The target is a type II toxin-antitoxin system toxin of the RelE/ParE family, from the DPANN group, possibly a single domain of the full protein: MSYQLKWSNLALESLEKLPFEIAERILKKLDQVKENPKHFIEGLVGLDFKKVRVGDYRVLVDLLENEKIIAIRDLGHRKNIYKKYKTD

The starting binder is a nanobody (VHH) of 121 residues: QVQLVETGGGLVQPGGSLRLSCAASGFSVNALGMGWARQVPGKGLEWVSYIKATGTAYYQDSVKGRFTISRDNAKSTVYLQMNSLKPEDTAVYYCATVGNPRGGSPQFASWGQGTQVTVSS

The site on the target is mostly helical. It comprises Asn9, Leu12, Glu13, Leu15, Glu16, Lys17, Phe20, Glu24, Leu27, Lys28 and Asp31 in helices, Trp7 on a strand, and Leu18 and Pro19 in a loop. Numbering is sequential along each chain and follows no antibody scheme. All structures and binding outcomes here come from computation, not experiment.

At the start, the nanobody's CDR1 places Phe27, Ala31 and Leu32 against the target, CDR2 contributes Lys52, Ala53 and Thr54, and CDR3 adds Thr97, Asn100 and Ala109. Every edit is to the nanobody. Each mutant is built on the running best and compared with it, beginning with the starting design.

Thr97→Asp is predicted to weaken binding. Thr97, in CDR3, rests against the target's Phe20, whereas the mutant cannot be placed on the target with confidence. Aspartate lacks threonine's methyl group, and its charge is probably costly to bury beside an aromatic ring.

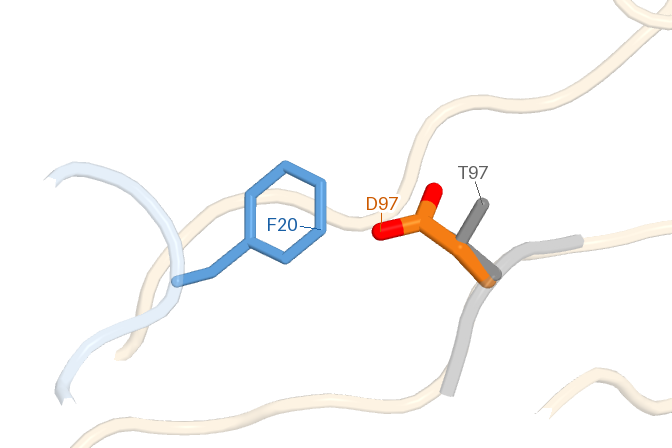
Thr97→Asp laid onto the earlier pose near target Phe20, with the old side chain gray, the new one orange and target residues blue. Throughout, dashed lines are the polar contacts of just the one model drawn; the text counts only contacts that most of the models share.

With Gly99→Lys, predicted binding is reduced. This CDR3 glycine only grazes the target's Glu16, and the lysine mutant has no reliable pose. A positive charge near a glutamate may look attractive, but nearness does not guarantee a salt bridge, and the long, charged side chain may be poorly accommodated here.

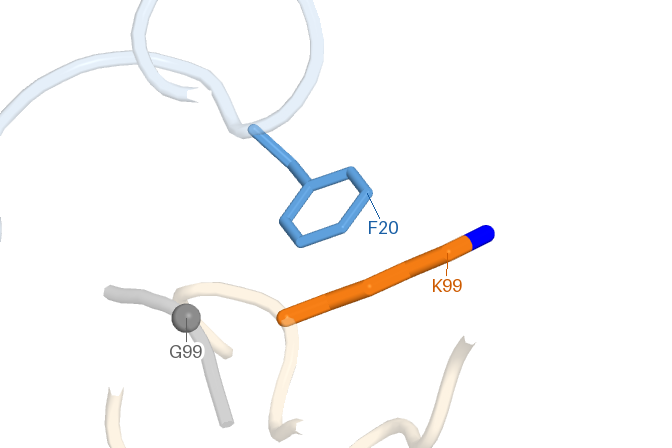
Gly99→Lys, shown with target Phe20.

For Ser28→Arg, the predicted effect is negative. Ser28, in CDR1, lightly brushes the target's Leu27 and Asp31. Arginine could in principle pair with that aspartate, yet no dependable binding geometry emerges. It may be a poor substitute for a short polar group close to the target's surface.

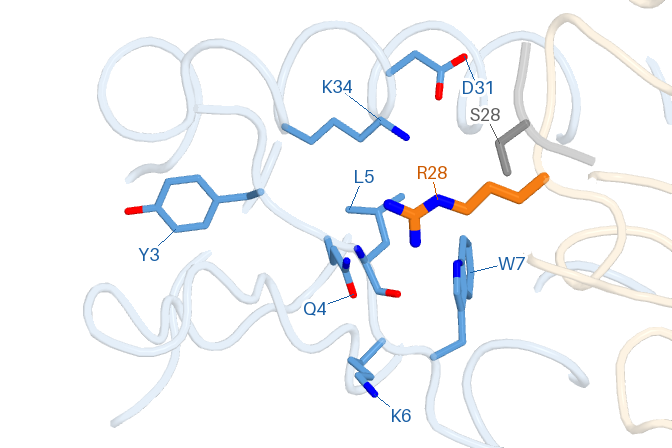
Ser28→Arg laid onto the earlier pose, with target residues including Trp7, Asp31 and Lys34.

Ala31→Ser reduces predicted binding. The methyl group of this CDR1 alanine lies against the target's Trp7, and with serine the placement becomes uncertain. The edit adds only a hydroxyl, but a hydroxyl in nonpolar surroundings may give up its water without finding a new partner.

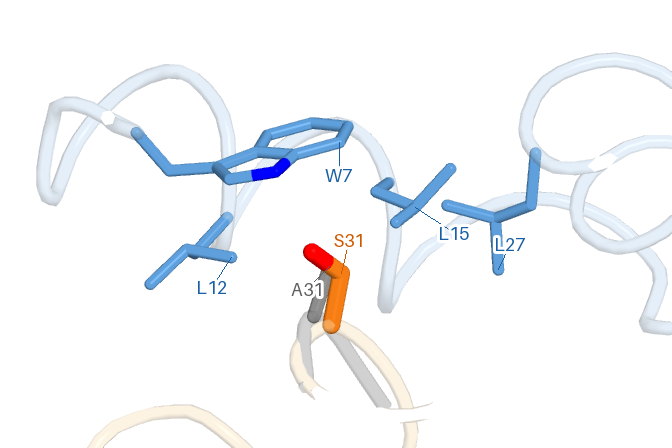
Ala31→Ser, shown with target Trp7, Leu12, Leu15 and Leu27.

Ala53→Tyr is predicted to weaken binding. Ala53, in CDR2, touches the target's Leu12, while the tyrosine mutant settles into no trustworthy pose. Aromatic rings often pair well with leucine, so the likely difficulty is a shortage of room.

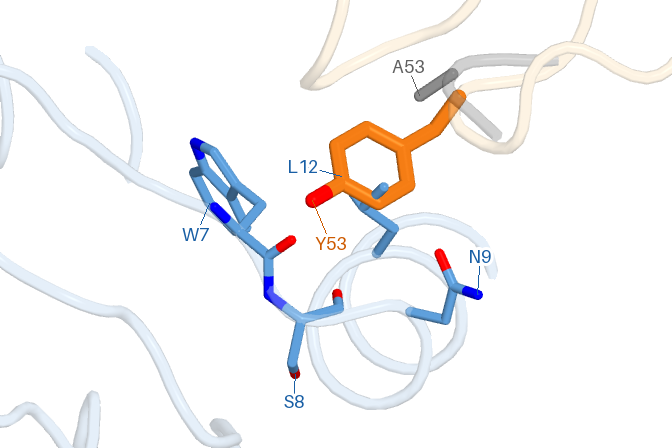
Ala53→Tyr laid onto the earlier pose, with target Trp7, Ser8, Asn9 and Leu12.

The predicted effect of Leu32→Lys is negative. Leu32, in CDR1, meets the target's Phe20 and Leu27, a hydrophobic patch well suited to a branched hydrocarbon side chain. The mutant's position is unresolved, plausibly because lysine brings a charge into that patch.

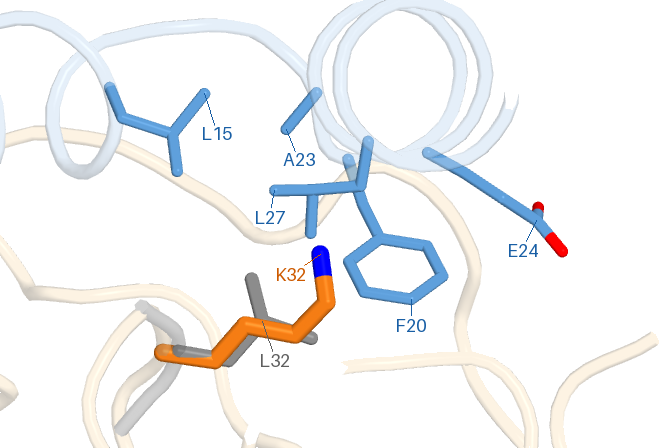
Leu32→Lys laid onto the earlier pose, with target Leu15, Phe20, Ala23, Glu24 and Leu27.

With Lys52→Arg, predicted binding is improved. Lys52, in CDR2, leans on the target's Glu16 and forms a salt bridge with it. Arginine keeps the salt bridge, though not the packing. Its flat guanidinium group can offer a carboxylate several hydrogen bond donors, which may make a better pairing. This mutant becomes the running best.

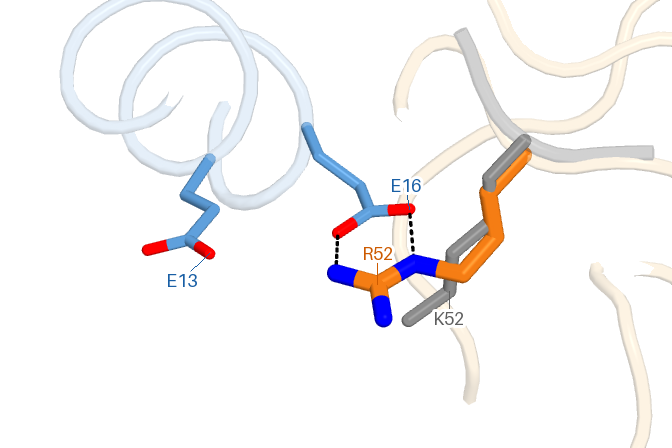
Lys52→Arg, shown with target Glu13 and Glu16.

Ala53→Pro is predicted to weaken binding greatly. Alanine's contact with the target's Leu12 gives way to an uncertain pose. Proline is fairly small and nonpolar, but it restricts the backbone and removes an amide hydrogen, so it may distort CDR2 right beside Arg52.

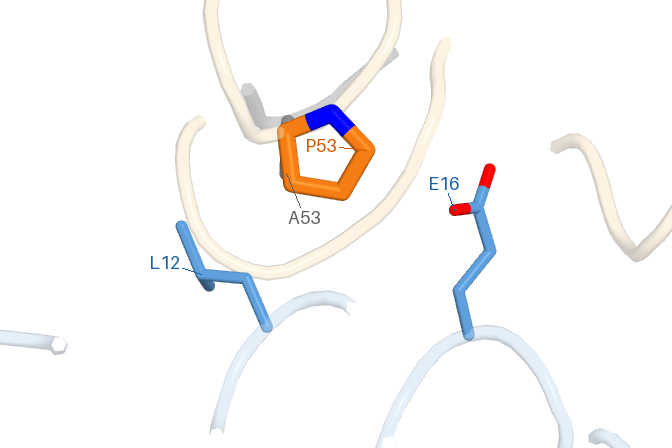
Ala53→Pro, shown with target Leu12 and Glu16.

For Ala53→Arg, the predicted effect is strongly negative. Again the alanine next to the target's Leu12 is replaced, and again no convincing complex results. Arginine adds both length and charge where a methyl group seems to fit closely.

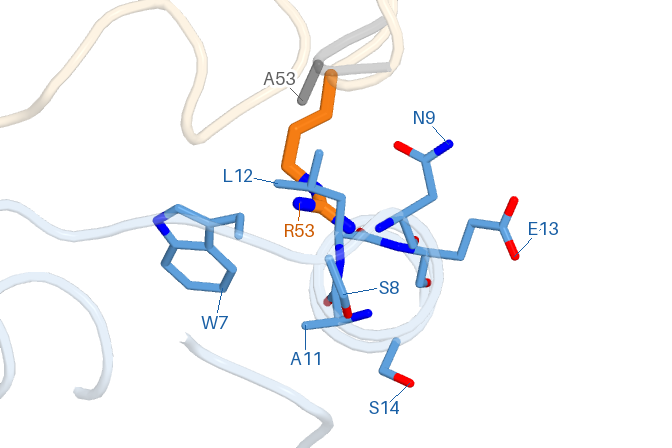
Ala53→Arg laid onto the earlier pose, with target residues including Trp7, Asn9, Leu12 and Glu13.

Ser28→Ala sharply reduces predicted binding. Serine makes only glancing contact with the target's Leu27 and Asp31, yet removing its hydroxyl leaves the nanobody without a well-defined pose. Since both a larger and a smaller residue fare worse, bulk alone is not the explanation. The hydroxyl may help shape CDR1 or suit the polar surroundings of Asp31, though the contacts do not establish this.

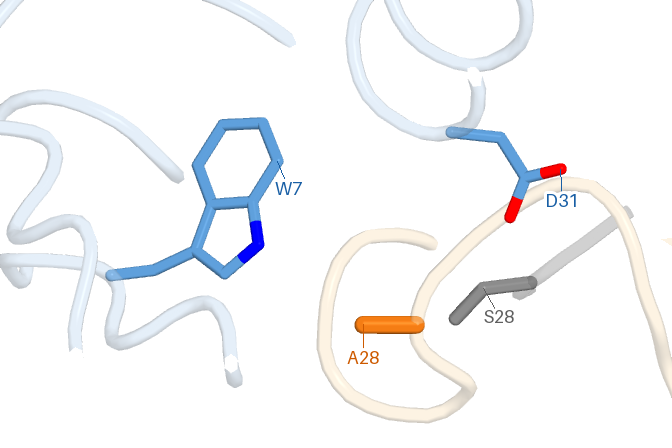
Ser28→Ala, shown with target Trp7 and Asp31.

Val29→Ala is predicted to strengthen binding. Neither residue at this CDR1 position touches the target consistently, so the contacts do not explain the gain. A smaller side chain might let the loop settle more favorably. The running best now carries Lys52→Arg + Val29→Ala.

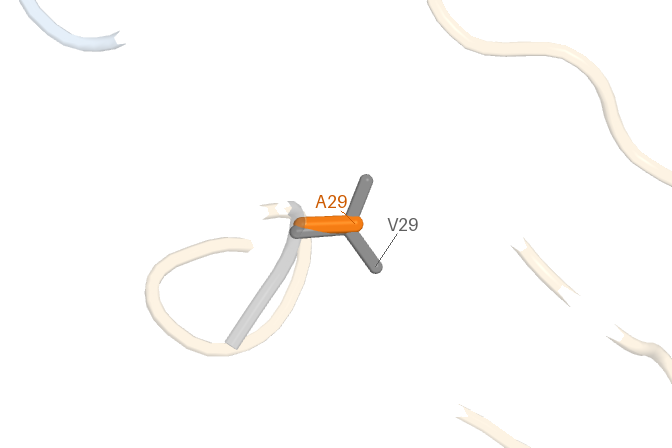
Val29→Ala, with no target residue close enough to be drawn.

With Gly99→Gln, predicted binding is essentially unchanged. Glycine merely skims the target's Glu16, whereas glutamine lies against Pro19 and Phe20 and hydrogen bonds to the Phe20 backbone. The binder's Asn100 also gains a backbone-to-backbone hydrogen bond with Glu16, and its Pro101 comes to rest on that residue. These additions bring no net benefit, perhaps because rearranging the loop has a cost. Position 99 can evidently hold a side chain, which suggests that lysine's trouble was its charge or shape, although that edit was made on an earlier design. Gly99 stays.

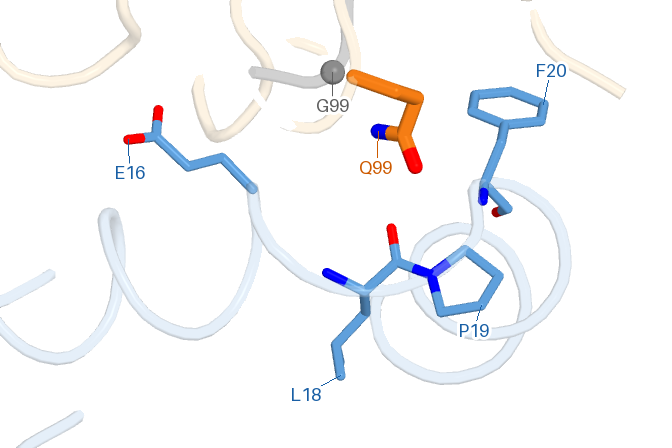
Gly99→Gln, shown with target Glu16, Leu18, Pro19 and Phe20.

For Arg52→Lys, the predicted effect is negative. Arginine's salt bridge with the target's Glu16 dwindles to a faint touch, and the backbone hydrogen bond from the binder's Gln1 to the target's Glu24 disappears. This reversal shows that the preference for arginine persists with Ala29 present, and that equal charge does not make two residues interchangeable.

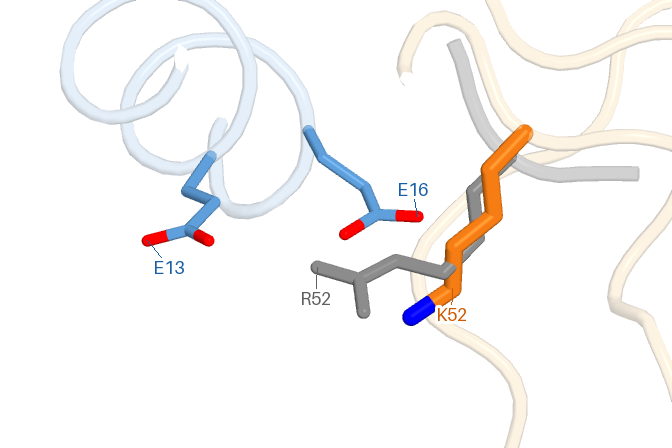
Arg52→Lys, shown with target Glu13 and Glu16.

Arg52→His is predicted to weaken binding considerably. In place of a complex with a salt bridge to the target's Glu16, there is no reliable pose. Histidine is shorter and mostly uncharged at neutral pH, so it probably supplies neither the reach nor the charge required.

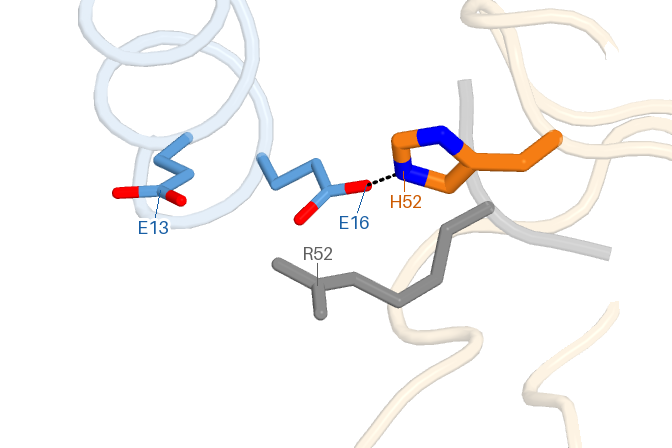
Arg52→His, shown with target Glu13 and Glu16.

Phe27→Arg leaves predicted binding about the same. The CDR1 phenylalanine lies across the target's Glu24, Leu27 and Lys28, while arginine only brushes Asp31. The hydrogen bond between the binder's Gln1 and Glu24 is also lost. The contacts do not explain why this costs so little, but they show that a well-packed residue need not be indispensable. The running best keeps Phe27.

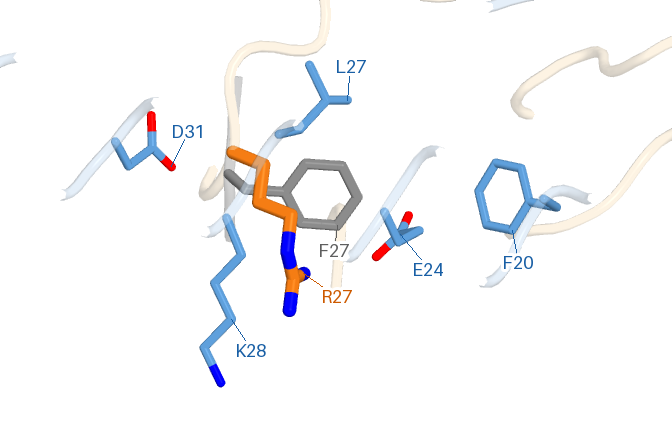
Phe27→Arg, shown with target Phe20, Glu24, Leu27, Lys28 and Asp31.

With Arg52→Glu, predicted binding is greatly reduced. The edit removes the positive partner of the target's Glu16, and the mutant cannot be positioned with any certainty. Repulsion between carboxylates is the likely cause, especially with the target's Glu13 also nearby.

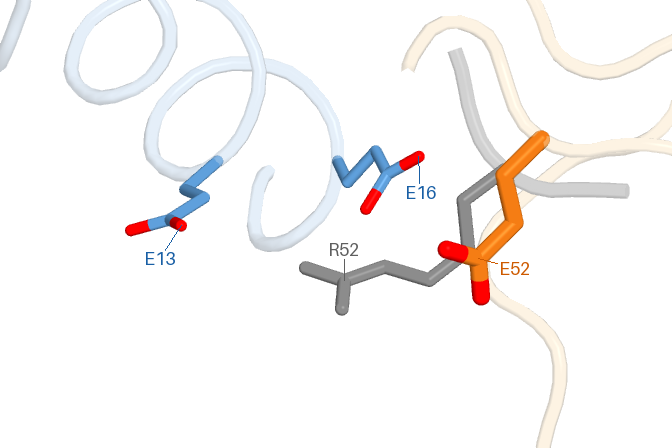
Arg52→Glu, shown with target Glu13 and Glu16.

The predicted effect of Ala53→Ile is strongly negative. Isoleucine would seem a natural partner for the target's Leu12, which alanine touches, but the resulting pose is unreliable. Tyrosine, proline, arginine and isoleucine differ widely in chemistry and are all larger than alanine, so limited space is the simplest shared explanation.

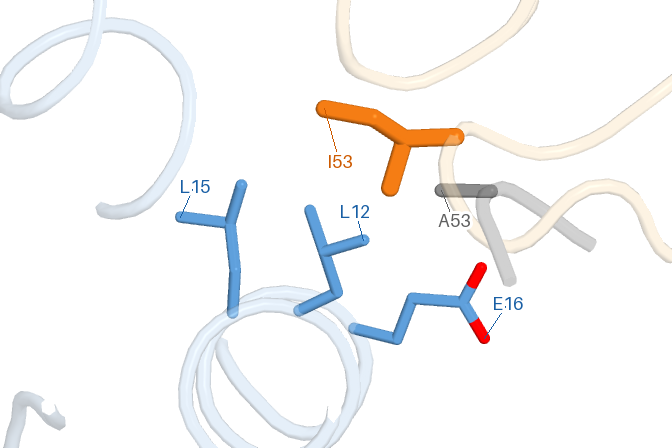
Ala53→Ile, shown with target Leu12, Leu15 and Glu16.

Arg102→Gly improves predicted binding. This CDR3 arginine has no persistent contact with the target, whereas glycine forms a backbone-to-backbone hydrogen bond with the target's Lys17. The binder's Asn100 gains a similar bond with Glu16, and its Pro101 and Gln107 move against Phe20 as Thr97 leaves it. Glycine's flexibility probably lets the loop draw closer, and removing a positive charge near Lys17 may also help. The edit joins Arg52 and Ala29 in the running best.

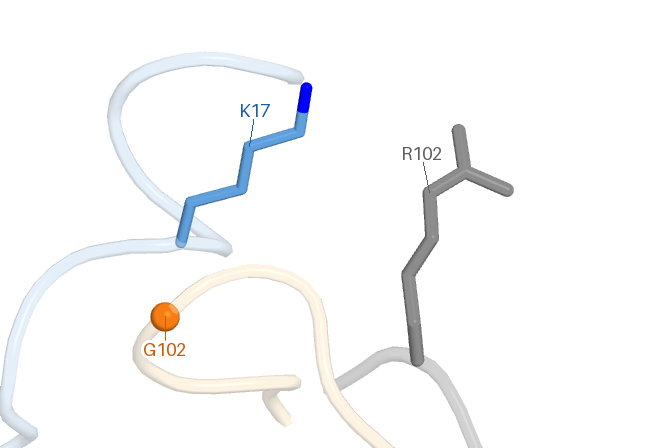
Arg102→Gly with the old binder laid onto the new pose, shown with target Lys17.

Gly103→Ile is predicted to weaken binding substantially. Gly103, in CDR3, just reaches the target's Lys17, and isoleucine makes no lasting target contact. The binder's Gly102 loses its hydrogen bond with Lys17, and Pro101 and Gln107 leave the target's Phe20. New contacts of Leu32 and Thr97 with Phe20, and of Pro101 with Glu16, do not compensate. A β-branched residue probably disfavors the loop shape that the adjacent glycines allow. Gly103 is retained.

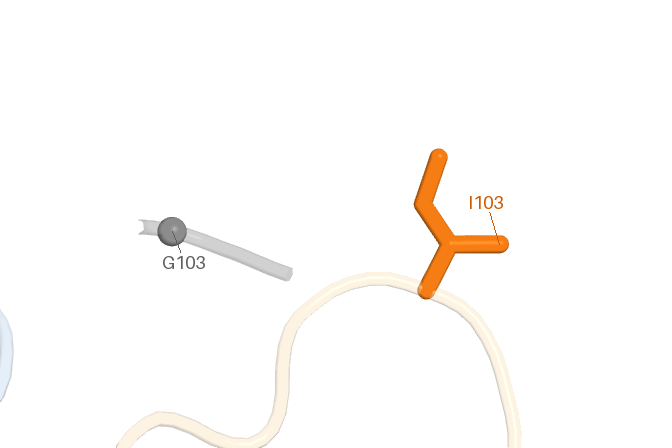
Gly103→Ile with the old binder laid onto the new pose, and no target residue close enough to be drawn.

The overall best design carries Val29→Ala + Lys52→Arg + Arg102→Gly. Its predicted binding is greatly improved over the start, and its interface is modelled with confidence.

Its sequence is: QVQLVETGGGLVQPGGSLRLSCAASGFSANALGMGWARQVPGKGLEWVSYIRATGTAYYQDSVKGRFTISRDNAKSTVYLQMNSLKPEDTAVYYCATVGNPGGGSPQFASWGQGTQVTVSS

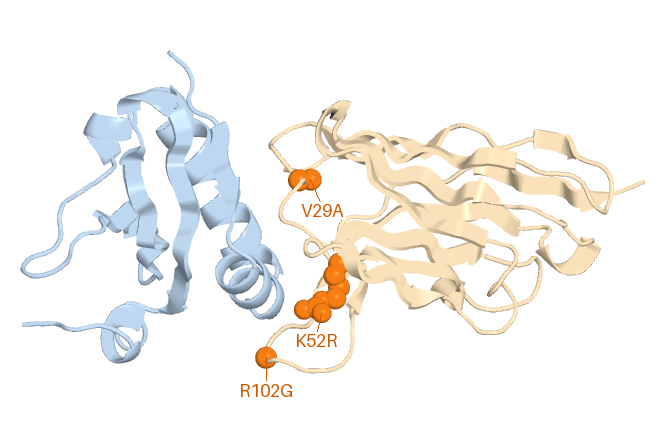
The whole final complex, with the target pale blue, the binder pale orange and the side chains that differ from the start as orange spheres.

Against this target, the predictions favor closely fitting nonpolar contacts together with a well-placed positive charge. In CDR1, they favor Ala31 against the target's Trp7, hydrophobic Leu32 against Leu27, and serine at position 28, whose backbone hydrogen bonds to Asp31 in the final complex. Alanine is preferred to valine at position 29, probably for indirect reasons. Phe27 covers the target's Glu24, Leu27 and Lys28, but arginine serves about equally well.

In CDR2, the predictions favor arginine at position 52 to pair with the target's Glu16, and a side chain as small as alanine at position 53 beside Leu12. The binder's Thr54 also touches Asn9 and Leu12, though its importance is untested. In CDR3, they favor glycines at 102 and 103, which appear to let the backbones of Asn100 and Gly102 bond to the target's Glu16 and Lys17. The binder's Pro101, Gln107 and Ala109 then gather around Phe20, with Pro101 also touching Pro19.

The predictions disfavor bulk or proline at binder position 53, replacing Arg52 with lysine and especially with histidine or glutamate, and arginine or alanine at 28. They also argue against a hydroxyl at 31, the charged residues tried at 32, 97 and 99, and a bulky, branched side chain at 103.